# Refining a nanobody against a BLUF domain-containing protein

The target is a BLUF domain-containing protein from Flavobacteriia.

Target sequence: MENHNNYTICYFSDETVTLSEADMEALFDKSTSFNNAHNIYGIFLHIAGKYLQILEGDKAVIDPLYSRILEDSRHKNIYEVFNKKTDSLIFKEYNSKFSIIKTAEDLDDINRYLESNRYDSRCDKLARLLAPFMMFREV

Starting nanobody, numbered sequentially along the chain: EVQLVESGGGLVQPGRSLTLSCAASGFIVSTEGVGWYRQAPGKQRELVAAIRGGLILYADSVKGRFTISRDNAKNSIYLQMNSLRPEDTALYYCAALIHETGRIYWGQGTQVTVSS

Co-folded model of the target and the binder:
């Protein structure tokens, strides 16, 4: 039986403090470990002082997780791009696990995926939202 | 046709301010990723600031000193540069990443020189 109460959430935010490389890795590792253990798919990135995260999975897990994210003092000015019920886990189709976007290659890979799937409104919105991050990487 | 025309560059003393403007045509500024790049002599071009919707990115070297903004009625993009340093000397380009083509389009650039 497919998961019938899945949600997809996307937000971006501003860091309140620039984490050290070690602290950033710890944040990424904790996020990856928790999300993969709970079948939460999506991406997480931090570029130029901005966080962006997509979370897809069971509402019962996503809601408490998002509440904790909203209260986390490591970021502010949280802007919710979408938060809605979905019948499809489009980021499960992308990479079958929660992914950290760290390198230029990582960003190119997700951008290609989103561009190939622009008929889906989530992918269209996310591809457009990634424009400043793509511009930041370009020289 | 996509066109970007920069203006407002010049010679300024360190610690002073300057505002760059960019008039855009051939696309709607509010619907695309837009920003400012700069290229100093002998250096690679680097992003200074980019904006799409409510998401704004700044290079670390300019955070707190530079502000990007848009005027949708004029289809224009601005860069307010405060507390200028000699290291900010560069040719500044207005740029847009047009989602339909996946390409970045550039203006001709406007020179900013920070020197006493």
């Amino acid at each position: 039986m497919e998961n019938h109460n899945n949600y997809t959430i996307c937000y971006f935010s501003d860091e309140t403090v620039t984490l050290s490389e070690a602290d950033m890795e710890a944040l990424f590792d904790k996020s990856t470990s928790f999300n993969n253990a709970h079948n939460i798919y999506g991406i997480f990135l931090h570029i130029a002082g901005k966080y962006l995260q997509i979370l897809e999975g069971d509402k019962a897990v996503i809601d408490p997780l998002y509440s904790r994210i909203l209260e986390d003092s490591r970021h502010k000015n949280i802007y919710e791009v979408f938060n809605k019920k979905t019948d499809s886990l489009i980021f499960k189709e992308y990479n079958s696990k929660f992914s950290i976007i760290k390198t230029a290659e990582d960003l190119d890979d997700i951008n290609r995926y989103l561009e190939s799937n622009r008929y889906d409104s989530r992918c269209d919105k996310l591809a457009r939202l990634l424009a400043p991050f793509m511009m930041f990487r370009e020289v | 046709e996509v066109q970007l025309v920069e203006s407002g560059g010049g010679l300024v003393q360190p610690g002073r301010s300057l505002t760059l403007s960019c008039a855009a045509s051939g696309f709607i500024v509010s619907t695309e990723g837009v920003g400012w790049y700069r290229q100093a002599p002998g250096k690679q071009r680097e992003l200074v600031a980019a904006i799409r919707g409510g998401l704004i990115l700044y290079a670390d070297s300019v955070k707190g000193r530079f502000t990007i903004s848009r005027d949708n009625a004029k289809n224009s993009i601005y860069l307010q540069m405060n507390s200028l340093r000699p290291e900010d000397t560069a040719l500044y380009y207005c740029a847009a990443l047009i989602h339909e083509t996946g390409r970045i389009y550039w203006g001709q650039g406007t020179q900013v020189t920070v020197s006493s």

All structures and binding outcomes here are computed rather than measured.

## 1. L to F at position 55

The sequence containing L to F at position 55 is predicted to bind far more loosely than the starting design, our first incumbent. In the binder's CDR2 loop, L55 nestles against target F12, K50, L129, P132 and F133, a mostly hydrophobic patch. With F55, no reliable binding pose emerges. The ring is also hydrophobic, so its bulk and flat shape are the likely problem.

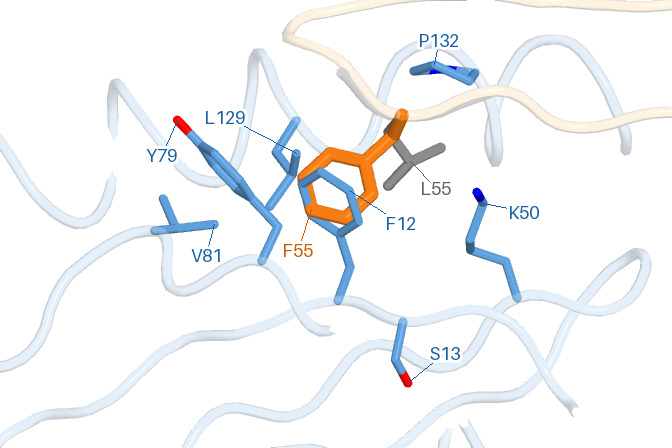
L to F at position 55, overlaid on the incumbent's pose, with the old side chain gray, the new one orange and target residues including F12, L129 and P132 blue. These views use one predicted model apiece and draw its polar contacts as dashes; the text follows the consensus of the predictions, so the two can differ.

## 2. L to Y at position 55

With L to Y at position 55, predicted binding drops sharply. The binder's L55 sits against target F12, L129 and their neighbors, whereas this candidate cannot be placed with confidence. Y may crowd the patch while bringing a polar hydroxyl into greasy surroundings.

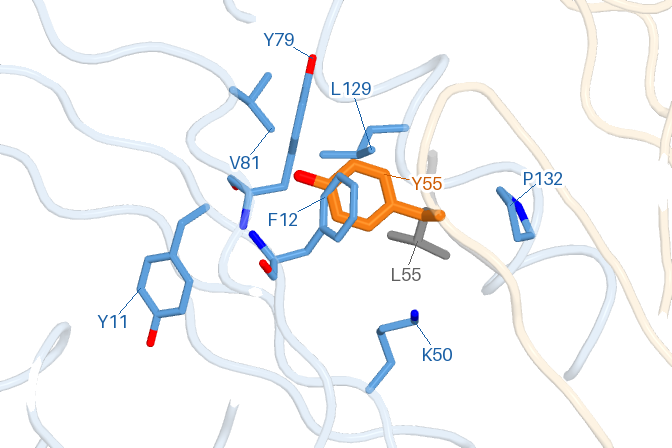
L to Y at position 55, overlaid on the incumbent's pose near target F12, Y79 and L129.

## 3. L to Q at position 57

Relative to the incumbent, L to Q at position 57 is predicted to strongly disfavor complex formation. The binder's L57, also in CDR2, rests on target A48, K50, P132 and F133. Q57 yields no dependable pose, plausibly because burying a polar amide on this largely nonpolar surface is costly.

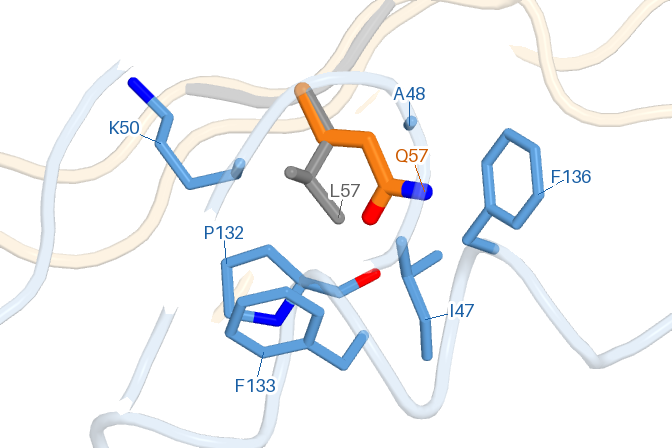
L to Q at position 57, overlaid on the incumbent's pose near target A48, K50, P132 and F133.

## 4. Y to R at position 58

The candidate with Y to R at position 58 is modelled to engage the target far less strongly than the incumbent does. Y58 in CDR2 only grazes target A48 and F136, yet R58 leaves the pose uncertain. Such light contacts do not explain the loss; the ring may help support the binder's own loop.

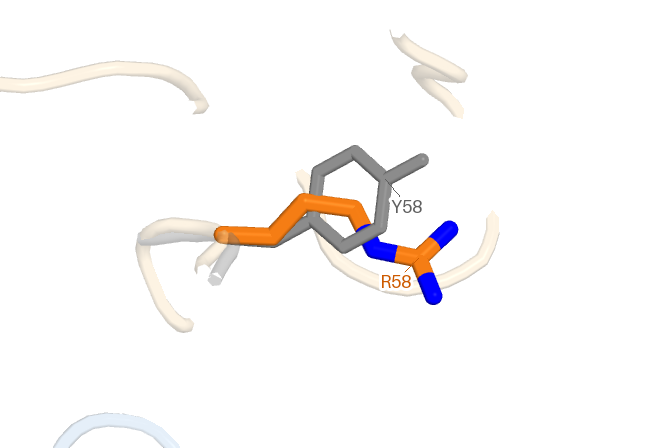
Y to R at position 58, overlaid on the incumbent's pose, with no target residue close enough to draw.

## 5. I to L at position 104

With I to L at position 104, the target is expected to be held more tightly. This CDR3 side chain trades packing against target E138 for packing against M135, while binder H99 loses its contact with target R128. Moving the branch point outward may let the side chain reach a more suitable, nonpolar partner. This candidate becomes the incumbent.

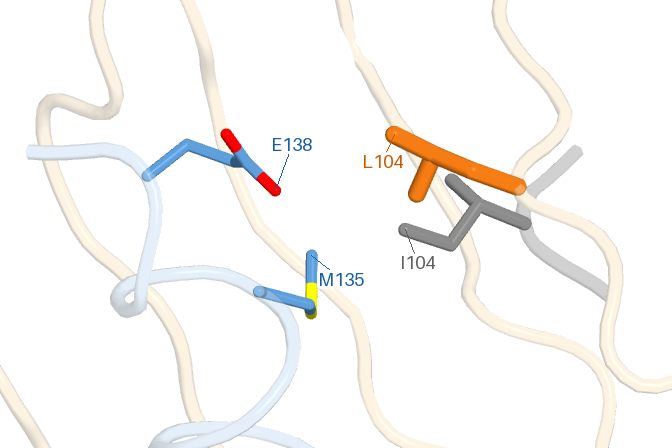
I to L at position 104, with target M135 and E138.

## 6. L to W at position 104

The sequence containing L to W at position 104 is predicted to bind much more loosely than the new incumbent. Binder L104 leans on target M135, but W104 gives no trustworthy pose. The double ring is probably too large for this spot.

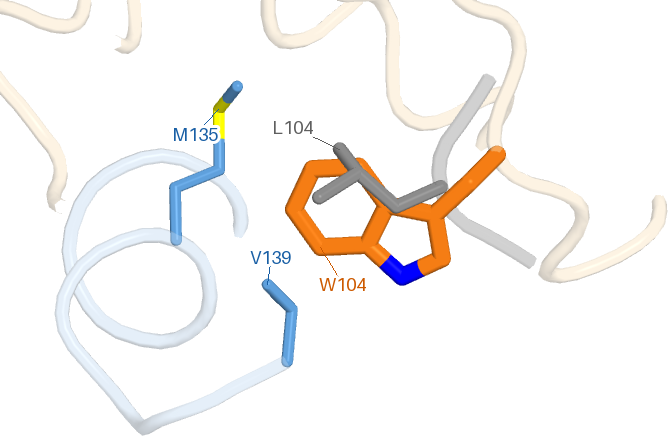
L to W at position 104, with target M135 and V139.

## 7. L to I at position 55

On changing L to I at position 55, computed binding falls steeply. Both side chains touch target F12, L129, P132 and F133, but binder K63 loses its hydrogen bond to the backbone of target A48. Branching nearer the backbone may shift how the binder sits, though the contacts explain a loss this large only in part.

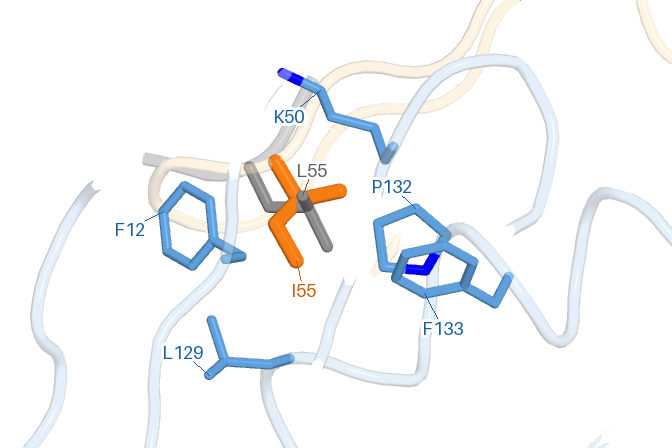
L to I at position 55, with target F12, K50, L129, P132 and F133.

## 8. I to Y at position 51

Compared with the incumbent, I to Y at position 51 is predicted to disfavor complex formation. This CDR2 residue only brushes target P132 before and after, so the contacts offer no explanation. The larger ring might disturb packing within the nanobody.

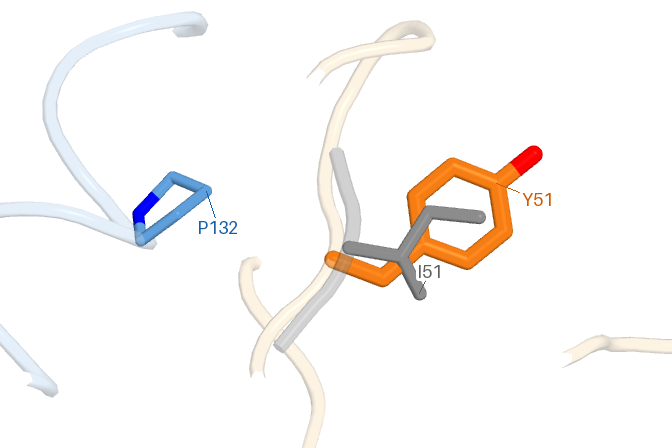
I to Y at position 51, with target P132.

## 9. T to R at position 31

The candidate with T to R at position 31 is modelled to engage the target less strongly than the incumbent does. In CDR1, the backbone of T31 forms a hydrogen bond with target R128. Binder R31 loses that bond and keeps only a glancing contact, perhaps because the two positive charges repel.

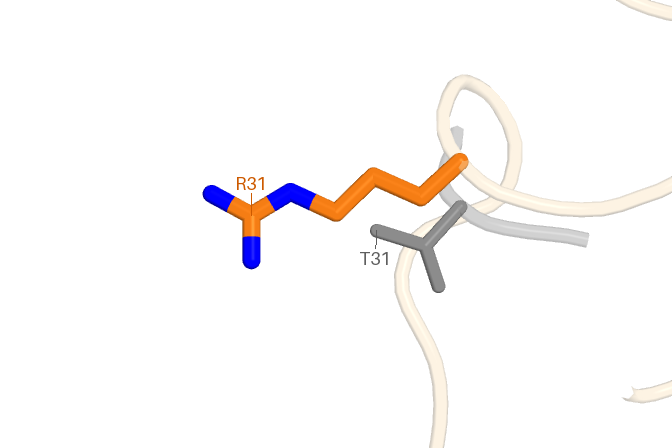
T to R at position 31, with no target residue close enough to draw.

## 10. L to Y at position 55, with L104

Should L to Y at position 55 be added to the incumbent, the target is expected to be held far more weakly. Binder L55 lies against target F12, L129, P132 and F133, and Y55 again produces no reliable pose. The change in CDR3 apparently does nothing to accommodate a ring here.

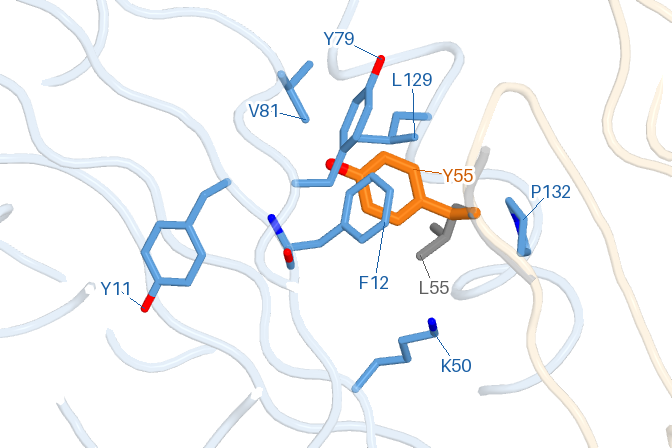
L to Y at position 55, overlaid on the incumbent's pose near target F12, L129 and P132.

## 11. G to L at position 35

The sequence containing G to L at position 35 is predicted to bind far more loosely. G35 in CDR1 makes only faint contact with target M135, and the L35 candidate cannot be placed reliably. Having no side chain here may be what leaves room for that target residue.

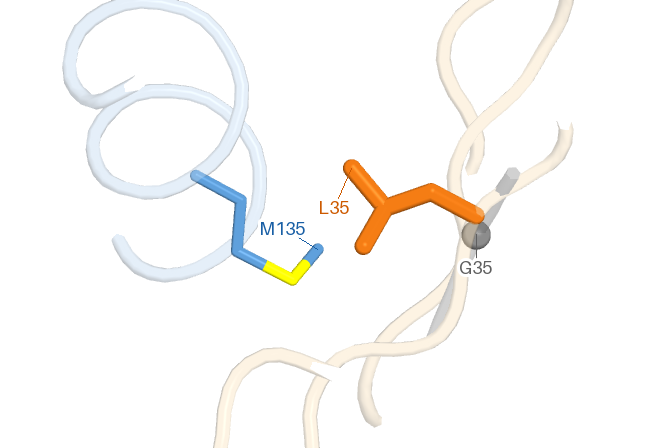
G to L at position 35, with target M135.

## 12. L to W at position 57

With L to W at position 57, modelled binding drops sharply. In the incumbent, L57 fits against target A48, K50, P132, F133 and F136, while W57 leaves the pose unresolved. Together with the Q candidate, this suggests a site that needs both nonpolar character and moderate size.

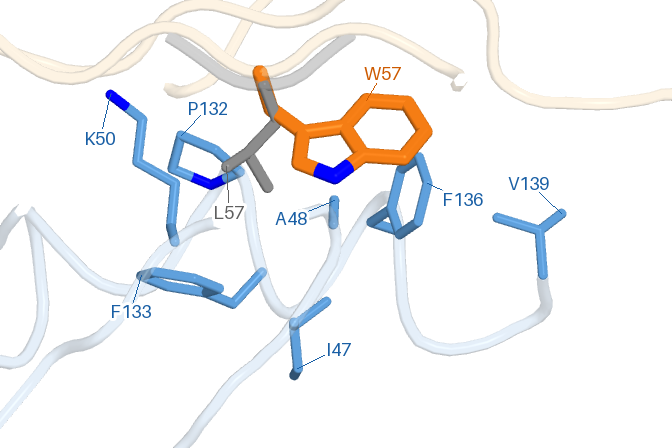
L to W at position 57, overlaid on the incumbent's pose near target A48, P132, F133 and F136.

## 13. G to Q at position 54

Relative to the incumbent, G to Q at position 54 is predicted to favor complex formation. G54 in CDR2 scarcely reaches target F12, whereas Q54 lies against target Y79. Elsewhere, the backbone of binder I56 gains a hydrogen bond to target K50, and binder H99 gains one to target D124 and again contacts R128. The longer side chain may help seat the whole binder as well as covering an aromatic surface. Q54 joins L104 in the incumbent.

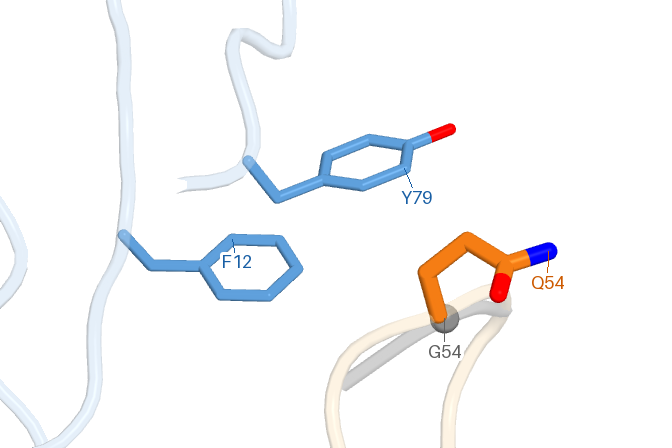
G to Q at position 54, with target F12 and Y79.

## 14. L to Y at position 55, with Q54 and L104

The candidate with L to Y at position 55 is computed to engage the target far less strongly than the incumbent does. Binder L55 contacts target F12, K50, L129, P132 and F133, and Y55 once more gives no dependable pose. The same result in three backgrounds points to a limit set by the site's shape.

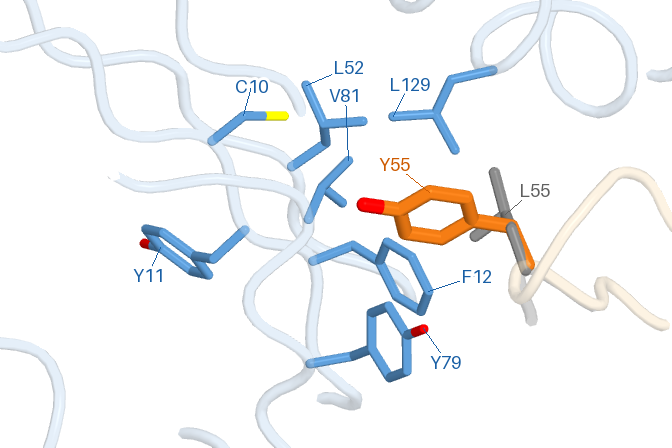
L to Y at position 55, overlaid on the incumbent's pose near target F12, Y79, V81 and L129.

## 15. R to Y at position 52

With R to Y at position 52, the target is expected to be held more tightly. R52 in CDR2 presses on target R128 and P132, bringing two positive charges close together. Y52 keeps both contacts and adds target L129, while binder L57 regains contact with target A48. The neutral ring probably relieves repulsion and offers a broader face for packing. This candidate becomes the incumbent.

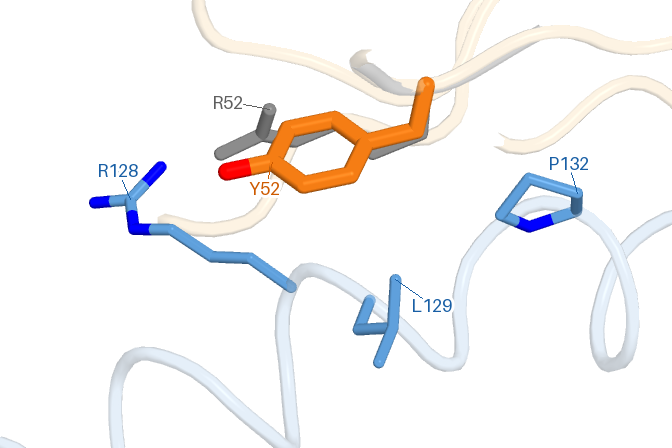
R to Y at position 52, with target R128, L129 and P132.

## What the predictions favor

The best design combines R to Y at position 52, G to Q at position 54 and I to L at position 104. It has a confidently modelled interface and is predicted to bind far better than the start.

Final sequence: EVQLVESGGGLVQPGRSLTLSCAASGFIVSTEGVGWYRQAPGKQRELVAAIYGQLILYADSVKGRFTISRDNAKNSIYLQMNSLRPEDTALYYCAALIHETGRLYWGQGTQVTVSS

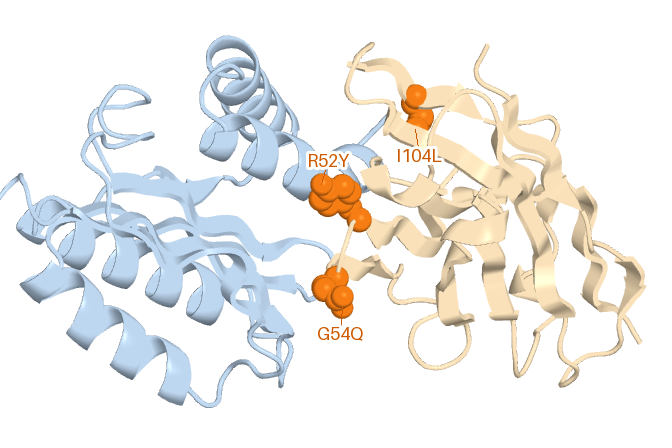
The whole final complex, with the target pale blue, the binder pale orange and the side chains that differ from the start as orange spheres.

The predictions favor a binder that covers the target's largely hydrophobic helical surface from L129 to F136 with closely fitting side chains. Binder L55 and L57 are central, meeting target P132 and F133, and no replacement tried at either position is tolerated. Binder Y37, L47, A50, L97 and L104 surround target M135, with L preferred over I or W at position 104.

Around this core, the predictions favor a neutral aromatic at binder position 52, beside target R128, and a side chain such as Q at position 54 that reaches target Y79. Hydrogen bonds complete the interface: binder Y37 and K63 bond to the backbones of target M135 and A48, respectively, the binder's T31 backbone to target R128, and binder H99 to target E115 and D124.

In the binder, the predictions argue against rings or I at position 55, Q or W at position 57, added bulk at position 35, and positive charge near target R128. They also favor keeping I51 and Y58, where the replacements tried weaken modelled binding even though both residues hardly touch the target.